Interviewer: The target is the thiol:disulfide interchange protein DsbA from a Gammaproteobacteria bacterium.

Target sequence: MFWYYCPHCFNVEPLVEGWLKKLPESATFIRQPAVFSDRWVNGAIYYYVLEQLGEVDRLHGALFDAIHLYKTPFIDNEDFINWLVNNGVDKVKASNAFKSFSVRIKVNKSKLNTVKYKTSGVPTFVVNGKYWVDTKHAGGEKRLFKVLDYLIQKESQ

Starting minibinder: PLELRLDAEVVRREGATVYRVRRGDVDIRIFVYDDEDRAFAVASLKWSSGRYERYVAWIPYSEIEKVRTAEELVELVKRYA

Computed backbone of the complex, before any changes:
Amino acid sequence: MFWYYCPHCFNVEPLVEGWLKKLPESATFIRQPAVFSDRWVNGAIYYYVLEQLGEVDRLHGALFDAIHLYKTPFIDNEDFINWLVNNGVDKVKASNAFKSFSVRIKVNKSKLNTVKYKTSGVPTFVVNGKYWVDTKHAGGEKRLFKVLDYLIQKESQ
Amino acid sequence: PLELRLDAEVVRREGATVYRVRRGDVDIRIFVYDDEDRAFAVASLKWSSGRYERYVAWIPYSEIEKVRTAEELVELVKRYA
Repeated sequence: MFWYYCPHCFNVEPLVEGWLKKLPESATFIRQPAVFSDRWVNGAIYYYVLEQLGEVDRLHGALFDAIHLYKTPFIDNEDFINWLVNNGVDKVKASNAFKSFSVRIKVNKSKLNTVKYKTSGVPTFVVNGKYWVDTKHAGGEKRLFKVLDYLIQKESQ
Repeated sequence: PLELRLDAEVVRREGATVYRVRRGDVDIRIFVYDDEDRAFAVASLKWSSGRYERYVAWIPYSEIEKVRTAEELVELVKRYA
């Protein structure tokens, strides 16, 4: 679970990307935006817009960079649509993704999942709906991925 | 430790040292772990058009220690990506 405006999520994202290159085929990785309050809603909208456009792999990390490295303000939906267009996304497809019923459903589901999984903060990793791991519980960012590898291996056997 | 030939901001974290090379709209972060024999590098670029590029890779220390410019470092990360 993550939020695009979270500095710790930004710092961990490159480590996730590196770790995913080594992920065994027996494991599936799913990103889940967290919504703890109304101010988190736009982060979830941006993620599911990227997902509907098929742009998560290309633009997920770039969106973190836009917010944290380059301080791009996303004041309204038009600002994010313009950012997508500048990055090679068709304007009509980007606008339609914001209007889509599927994105609204997934954003509302993220609100429910944030409560259902009882996560205390972000970033948080969940293995098979059984284990919750964050950097504090693992004892650091590097150790986090060692714990995740152990749990994935354990759950695969 | 990494002998980087570029000026970099250095931050020590638990189990890792992070080297950051920032030159205009190019940002490169190199994660050097105490228990790894390669570094993990992230190259982030923003073009004047507003287009973004991002490359991540595990790179041997010996390759990183050869580069002298941020451009060379970006090309190195791309090669291993």

Designer: Every structure and outcome here is a computational prediction, and none comes from an assay.

Interviewer: How does the first trial, D25S in the binder, affect binding?

Designer: Predicted binding is essentially unaltered, so D25 stays. Serine in this loop no longer rests against the target's Y70 but keeps the backbone hydrogen bond to it, suggesting the aspartate side chain adds little.

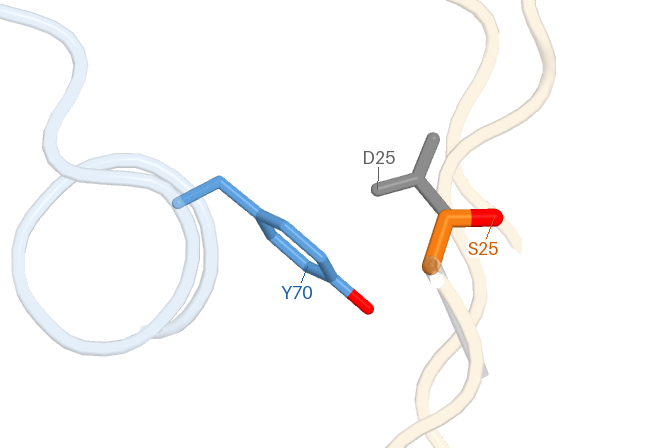
D25S beside the target's Y70, with the old side chain gray, the new one orange and target residues blue. Throughout, dashed lines are the polar contacts of just the one model drawn; a bond that most other predictions lack is treated as absent in the text.

Interviewer: Were the binder to carry V26N and L45W, how would it fare?

Designer: Likely worse than the working design. Both positions only graze the target's Y70, and N26 loses even that. The binder's R51 also nears the target's like-charged R58, while binder G50 loses its backbone hydrogen bond to target N87. Neither replacement can be blamed individually.

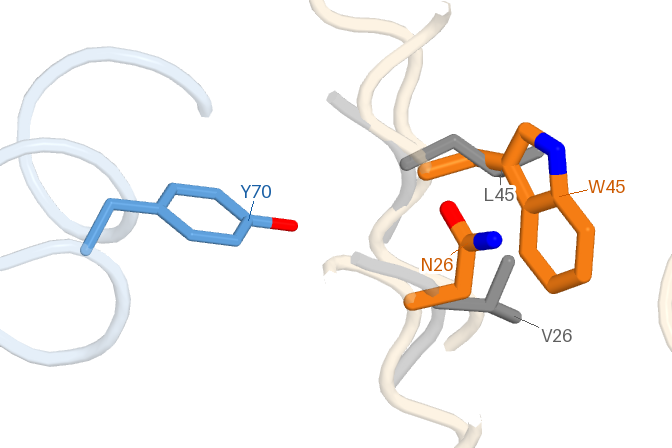
V26N and L45W near the target's Y70.

Interviewer: Do K46Y and R54G increase binding, decrease it or leave it unchanged?

Designer: They greatly decrease predicted binding, and no reliable complex emerges. K46 lies against the target's Y70, while R54, on strand 5, forms salt bridges with the target's E17 and D65. Glycine cannot supply those, a plausible cause, though K46Y may contribute.

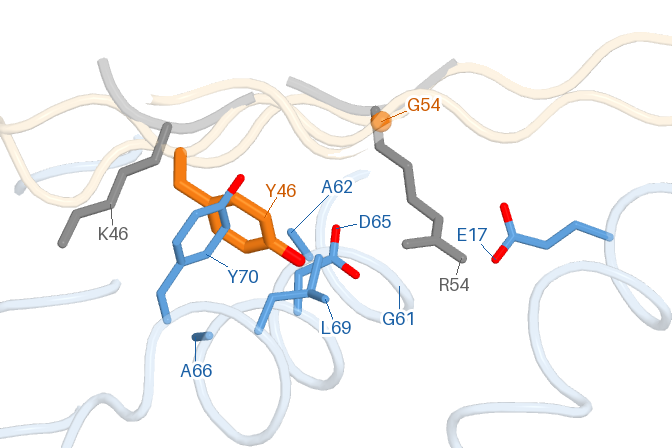
K46Y and R54G overlaid on the earlier pose, with target E17, D65 and Y70.

Interviewer: Should a variant with R29N and S44N bind worse than the working design?

Designer: Yes, far worse by prediction, with no trustworthy placement on the target. R29 on strand 3 makes a salt bridge to the target's D65, and S44 on strand 4 hydrogen-bonds to the same aspartate. Asparagines remove the charge at one position and add bulk at the other.

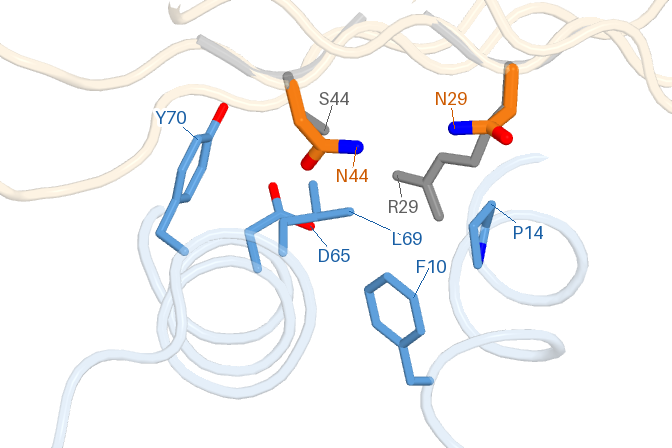
R29N and S44N overlaid on the earlier pose, with target D65 and Y70.

Interviewer: What is the effect of D27P?

Designer: Modelled binding suffers. D27 sits against the target's L69, and proline loses that contact. The binder's D25 also loses its hydrogen bond to target Y70, although V26 and K46 gain contacts there. Proline lacks a backbone NH, so it may distort strand 3.

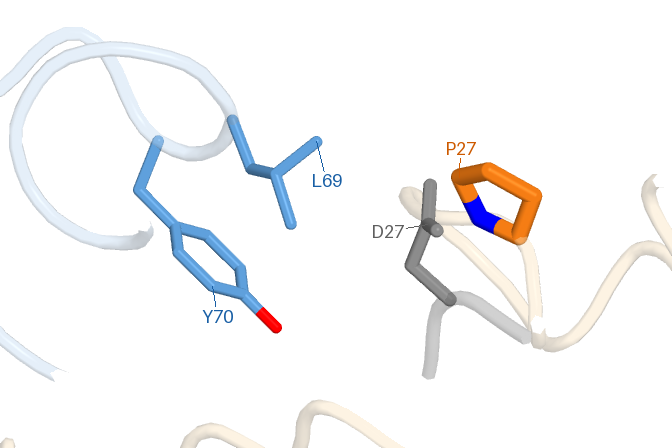
D27P with the target's L69 and Y70.

Interviewer: How would the binder fare with R29H and S44V?

Designer: Likely far worse, and its pose is uncertain. Mostly neutral histidine is a poor substitute for arginine opposite the target's D65, and valine cannot make serine's hydrogen bond. These positions again change together, so their effects remain entangled.

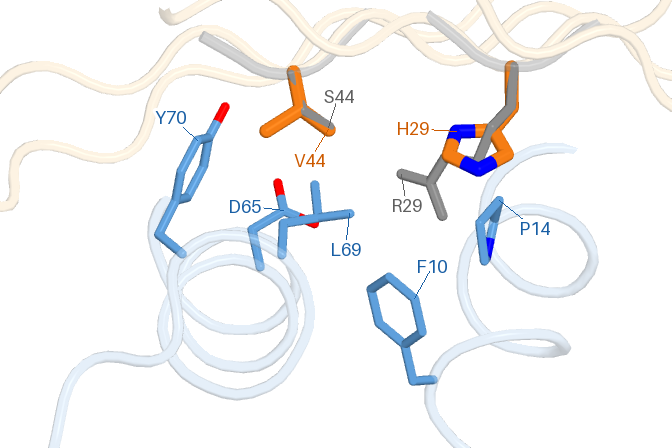
R29H and S44V overlaid on the earlier pose, with target D65 and Y70.

Interviewer: How would you classify the effect of R54I?

Designer: As a large predicted decrease, without a dependable pose. This time position 54 changes alone. Isoleucine puts a hydrocarbon where arginine bridged the target's E17 and D65, so this acidic patch appears to need a long, positively charged partner.

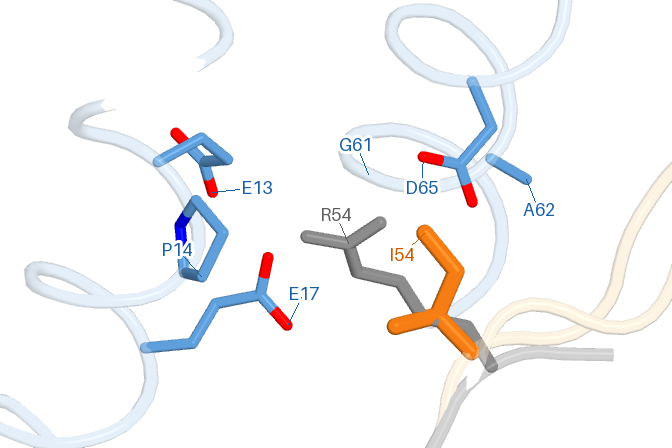
R54I overlaid on the earlier pose, with target E17, G61 and D65.

Interviewer: Should R51A bind worse?

Designer: Yes, it is predicted to. Arginine and alanine both only brush the target's N86 and N87, and the binder's R54 even gains a hydrogen bond to the backbone of target G61. The contacts don't explain the loss.

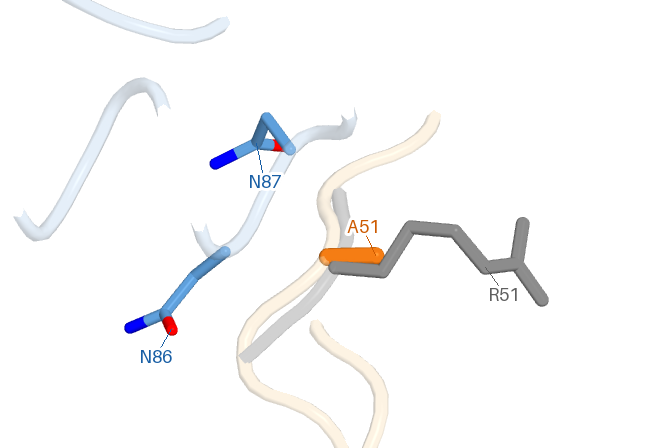
R51A near the target's N86 and N87.

Interviewer: What does Y52Q do to binding?

Designer: Predicted binding improves, and this becomes the working design. Tyrosine, on strand 5, nestles among the target's A62, D65, A66, Y70 and W83 and hydrogen-bonds to T72. Glutamine gives up the T72 bond but forms others with target W83 and the backbone of A62, while still lying against A66, Y70 and W83. Its slimmer amide seems to satisfy this pocket's polar groups better, even though the binder's G50 loses its bond to target N87.

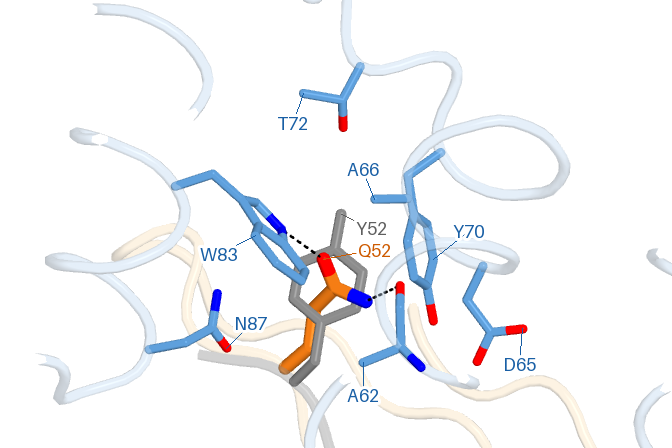
Y52Q among the target's A62, A66, Y70, T72 and W83.

Interviewer: How would R20E fare against that design?

Designer: Likely on par, so it is not kept. Either side chain on strand 2 only skims the target's L69, which may be why reversing the charge matters so little.

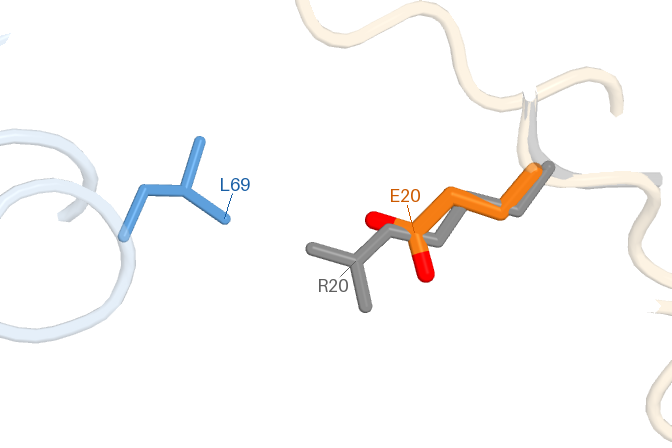
R20E near the target's L69.

Interviewer: Is binding increased, decreased or unchanged with L45V and R54H?

Designer: Sharply decreased in the prediction, which finds no convincing pose. L45 has little contact with the target, whereas histidine is probably too short and too weakly charged to bridge the target's E17 and D65. That fits R54I, though L45V is not tested separately.

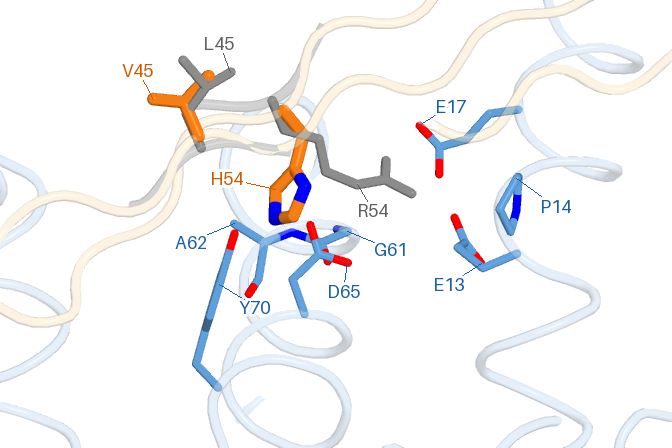
L45V and R54H overlaid on the earlier pose, with target E17, D65 and Y70.

Interviewer: Should Q52K bind worse than the working design?

Designer: Yes, it is expected to be far worse, with no credible pose. Glutamine both donates and accepts hydrogen bonds, suiting the target's A62 backbone and W83. Lysine can only donate, and would probably bury a charge beside the target's aromatic rings.

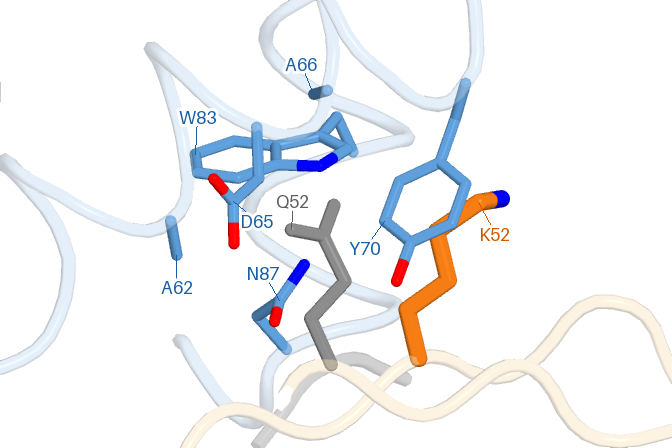
Q52K overlaid on the earlier pose, with target A62, Y70 and W83.

Interviewer: What is the effect of R13L with Q52Y?

Designer: Computed binding suffers. Leucine on strand 1 loses R13's salt bridge to the target's E141. Tyrosine regains its hydrogen bond to target T72 but forfeits those to A62 and W83. Tyrosine has already fared worse than glutamine here, so the salt bridge's own worth is unclear.

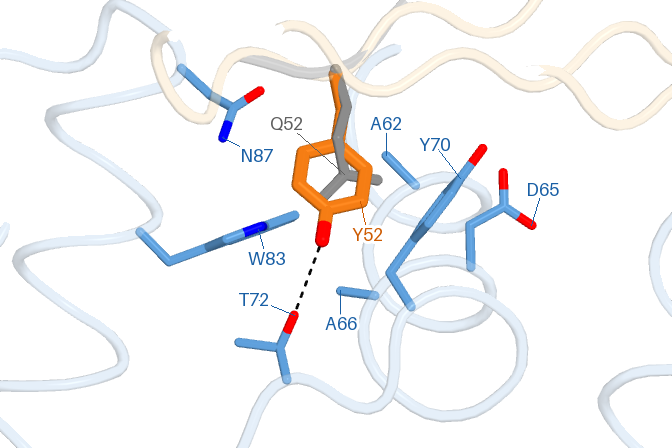
Q52Y with the target's A62, Y70, T72 and W83.

Interviewer: Were the binder to carry L45I and W58Y, how would it do?

Designer: Likely about the same, and the working design stands. Isoleucine, like leucine, hardly reaches the target's Y70. Y58 keeps tryptophan's hydrogen bond to the backbone of target G18 and its contact with K22, but loses K21. Either aromatic donor seems adequate.

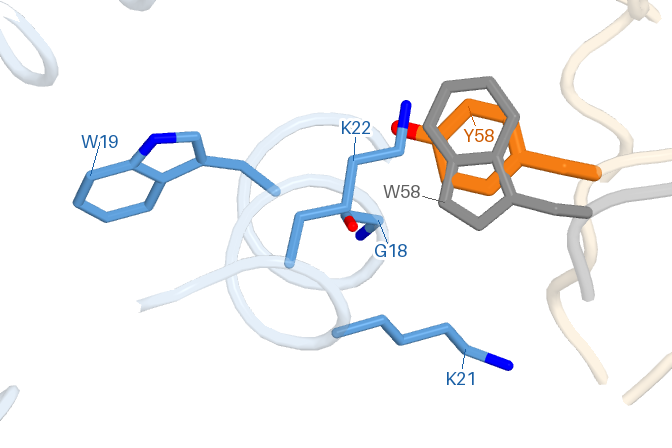
W58Y with the target's G18, K21 and K22.

Interviewer: How would you classify S44A with V56S?

Designer: Predicted binding increases, and both join the working design. Alanine drops S44's hydrogen bond to the target's D65, so that bond is evidently dispensable. Valine merely leans on the target's E17, whereas S56 hydrogen-bonds to it, a sensible match for a carboxylate. The binder's E36 loses a salt bridge to target K142. Neither replacement can take the credit alone.

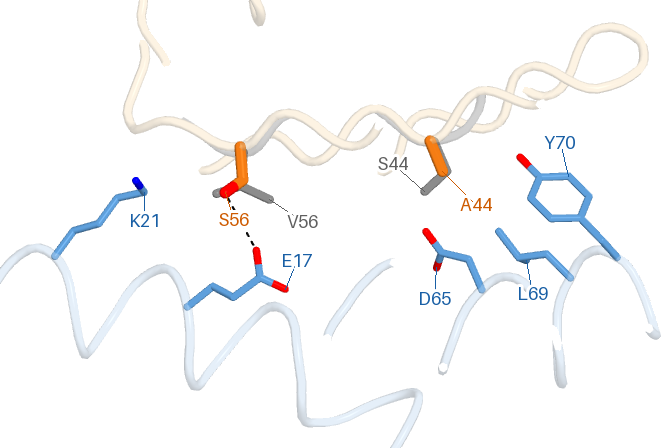
S44A and V56S with the target's E17, D65 and Y70.

Interviewer: Should E14S with Q52Y bind worse?

Designer: Yes, according to the prediction. In a binder loop, S14 settles against the target's G140, which glutamate only grazes. Tyrosine again trades the hydrogen bonds to target A62 and W83 for one to T72. That could account for the decline, leaving the effect of E14S unknown.

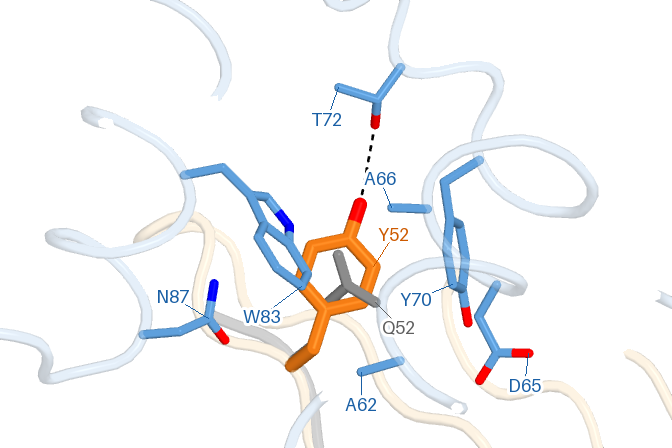
Q52Y with the target's A62, T72, W83 and N87.

Interviewer: What do R20K and D27A do?

Designer: Modelled binding improves, and both are carried forward. K20 loses arginine's faint contact with the target's L69, while A27 lies against that leucine as aspartate did. A methyl group may suit this hydrophobic neighbour better than a carboxylate, but the replacements are not separated.

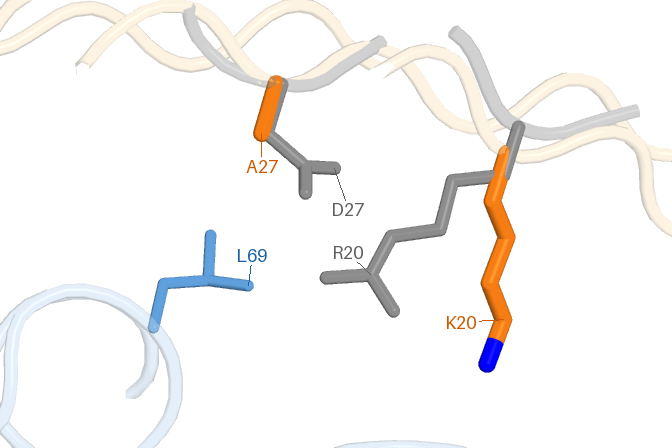
R20K and D27A near the target's L69.

Interviewer: How would S56Y fare?

Designer: Likely worse than the working design. Tyrosine rests on the target's E17 and gains a backbone hydrogen bond to K21, but serine's bond to E17 disappears. The binder's R54 switches from target E17 to E13, and binder W58 loses its bond to target G18. The large ring appears to disturb its neighbours.

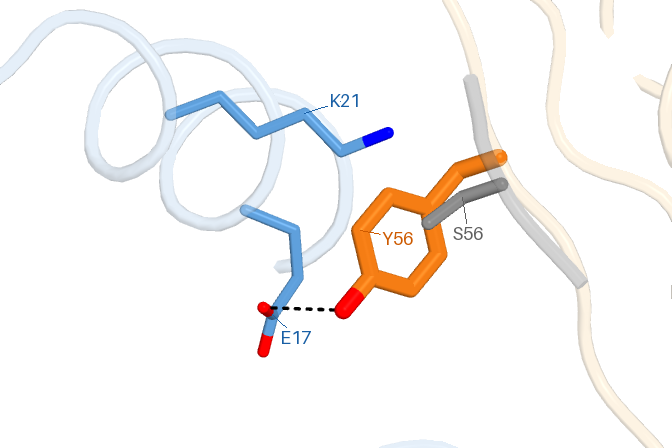
S56Y with the target's E17 and K21.

Interviewer: Is binding increased, decreased or unchanged with G50M?

Designer: Greatly decreased, as computed. Glycine hardly meets the target, while methionine lies against the target's N82, W83 and N86 and makes a backbone hydrogen bond to N87. Those added contacts don't explain the drop; perhaps the binder's backbone needs glycine's flexibility here.

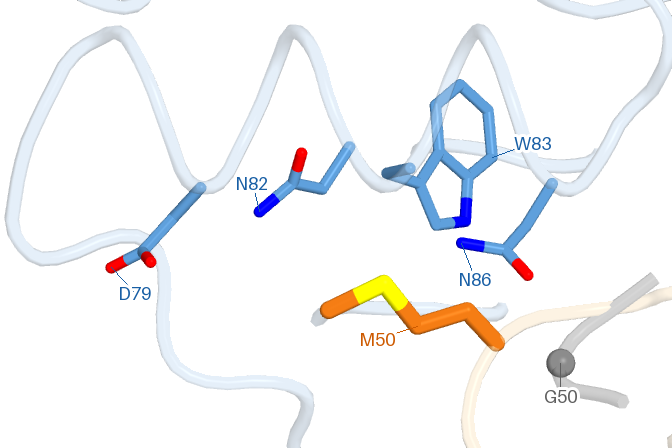
G50M with the target's N82, W83 and N86.

Interviewer: Which design is best overall?

Designer: The one carrying R20K, D27A, S44A, Y52Q and V56S. It is predicted to bind far better than the start, with a confidently modelled interface.

Final sequence: PLELRLDAEVVRREGATVYKVRRGDVAIRIFVYDDEDRAFAVAALKWSSGRQERYSAWIPYSEIEKVRTAEELVELVKRYA

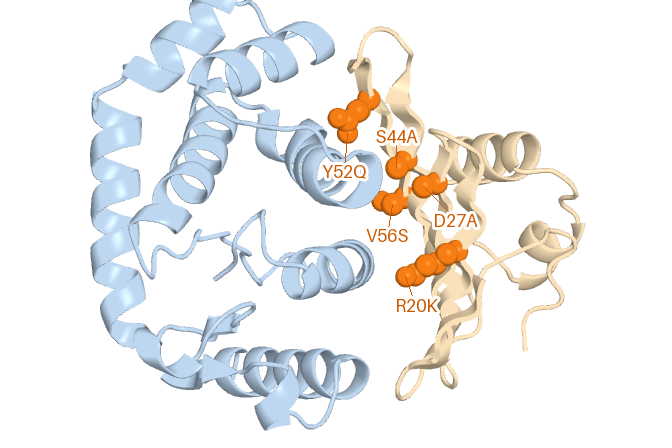
The final complex, with the target pale blue, the binder pale orange and the changed side chains as orange spheres.

Interviewer: What does this target want from a binder?

Designer: The predictions favor binder strands laid across its helices, with arginines facing its acidic residues. The clearest case is R54, bridging target E17 and D65. R29 also pairs with D65 and seems worth keeping, though it is never replaced alone. At binder position 52, glutamine suits the pocket of target A62, A66, Y70 and W83 better than tyrosine or lysine.

They also favor small side chains nearby: alanine at 27 and 44 and serine at 56, each adopted as part of a pair. Position 58 accepts tryptophan or tyrosine against target G18 and K22. The binder's F31, Y33, F40 and V42, all untested, cover the target's hydrophobic P14 and L15, and backbone hydrogen bonds fasten the binder to target Y70.

The replacements to avoid, by these predictions, are proline at 27, methionine at 50, alanine at 51, lysine at 52, tyrosine at 56 and any that strips the charge from 54.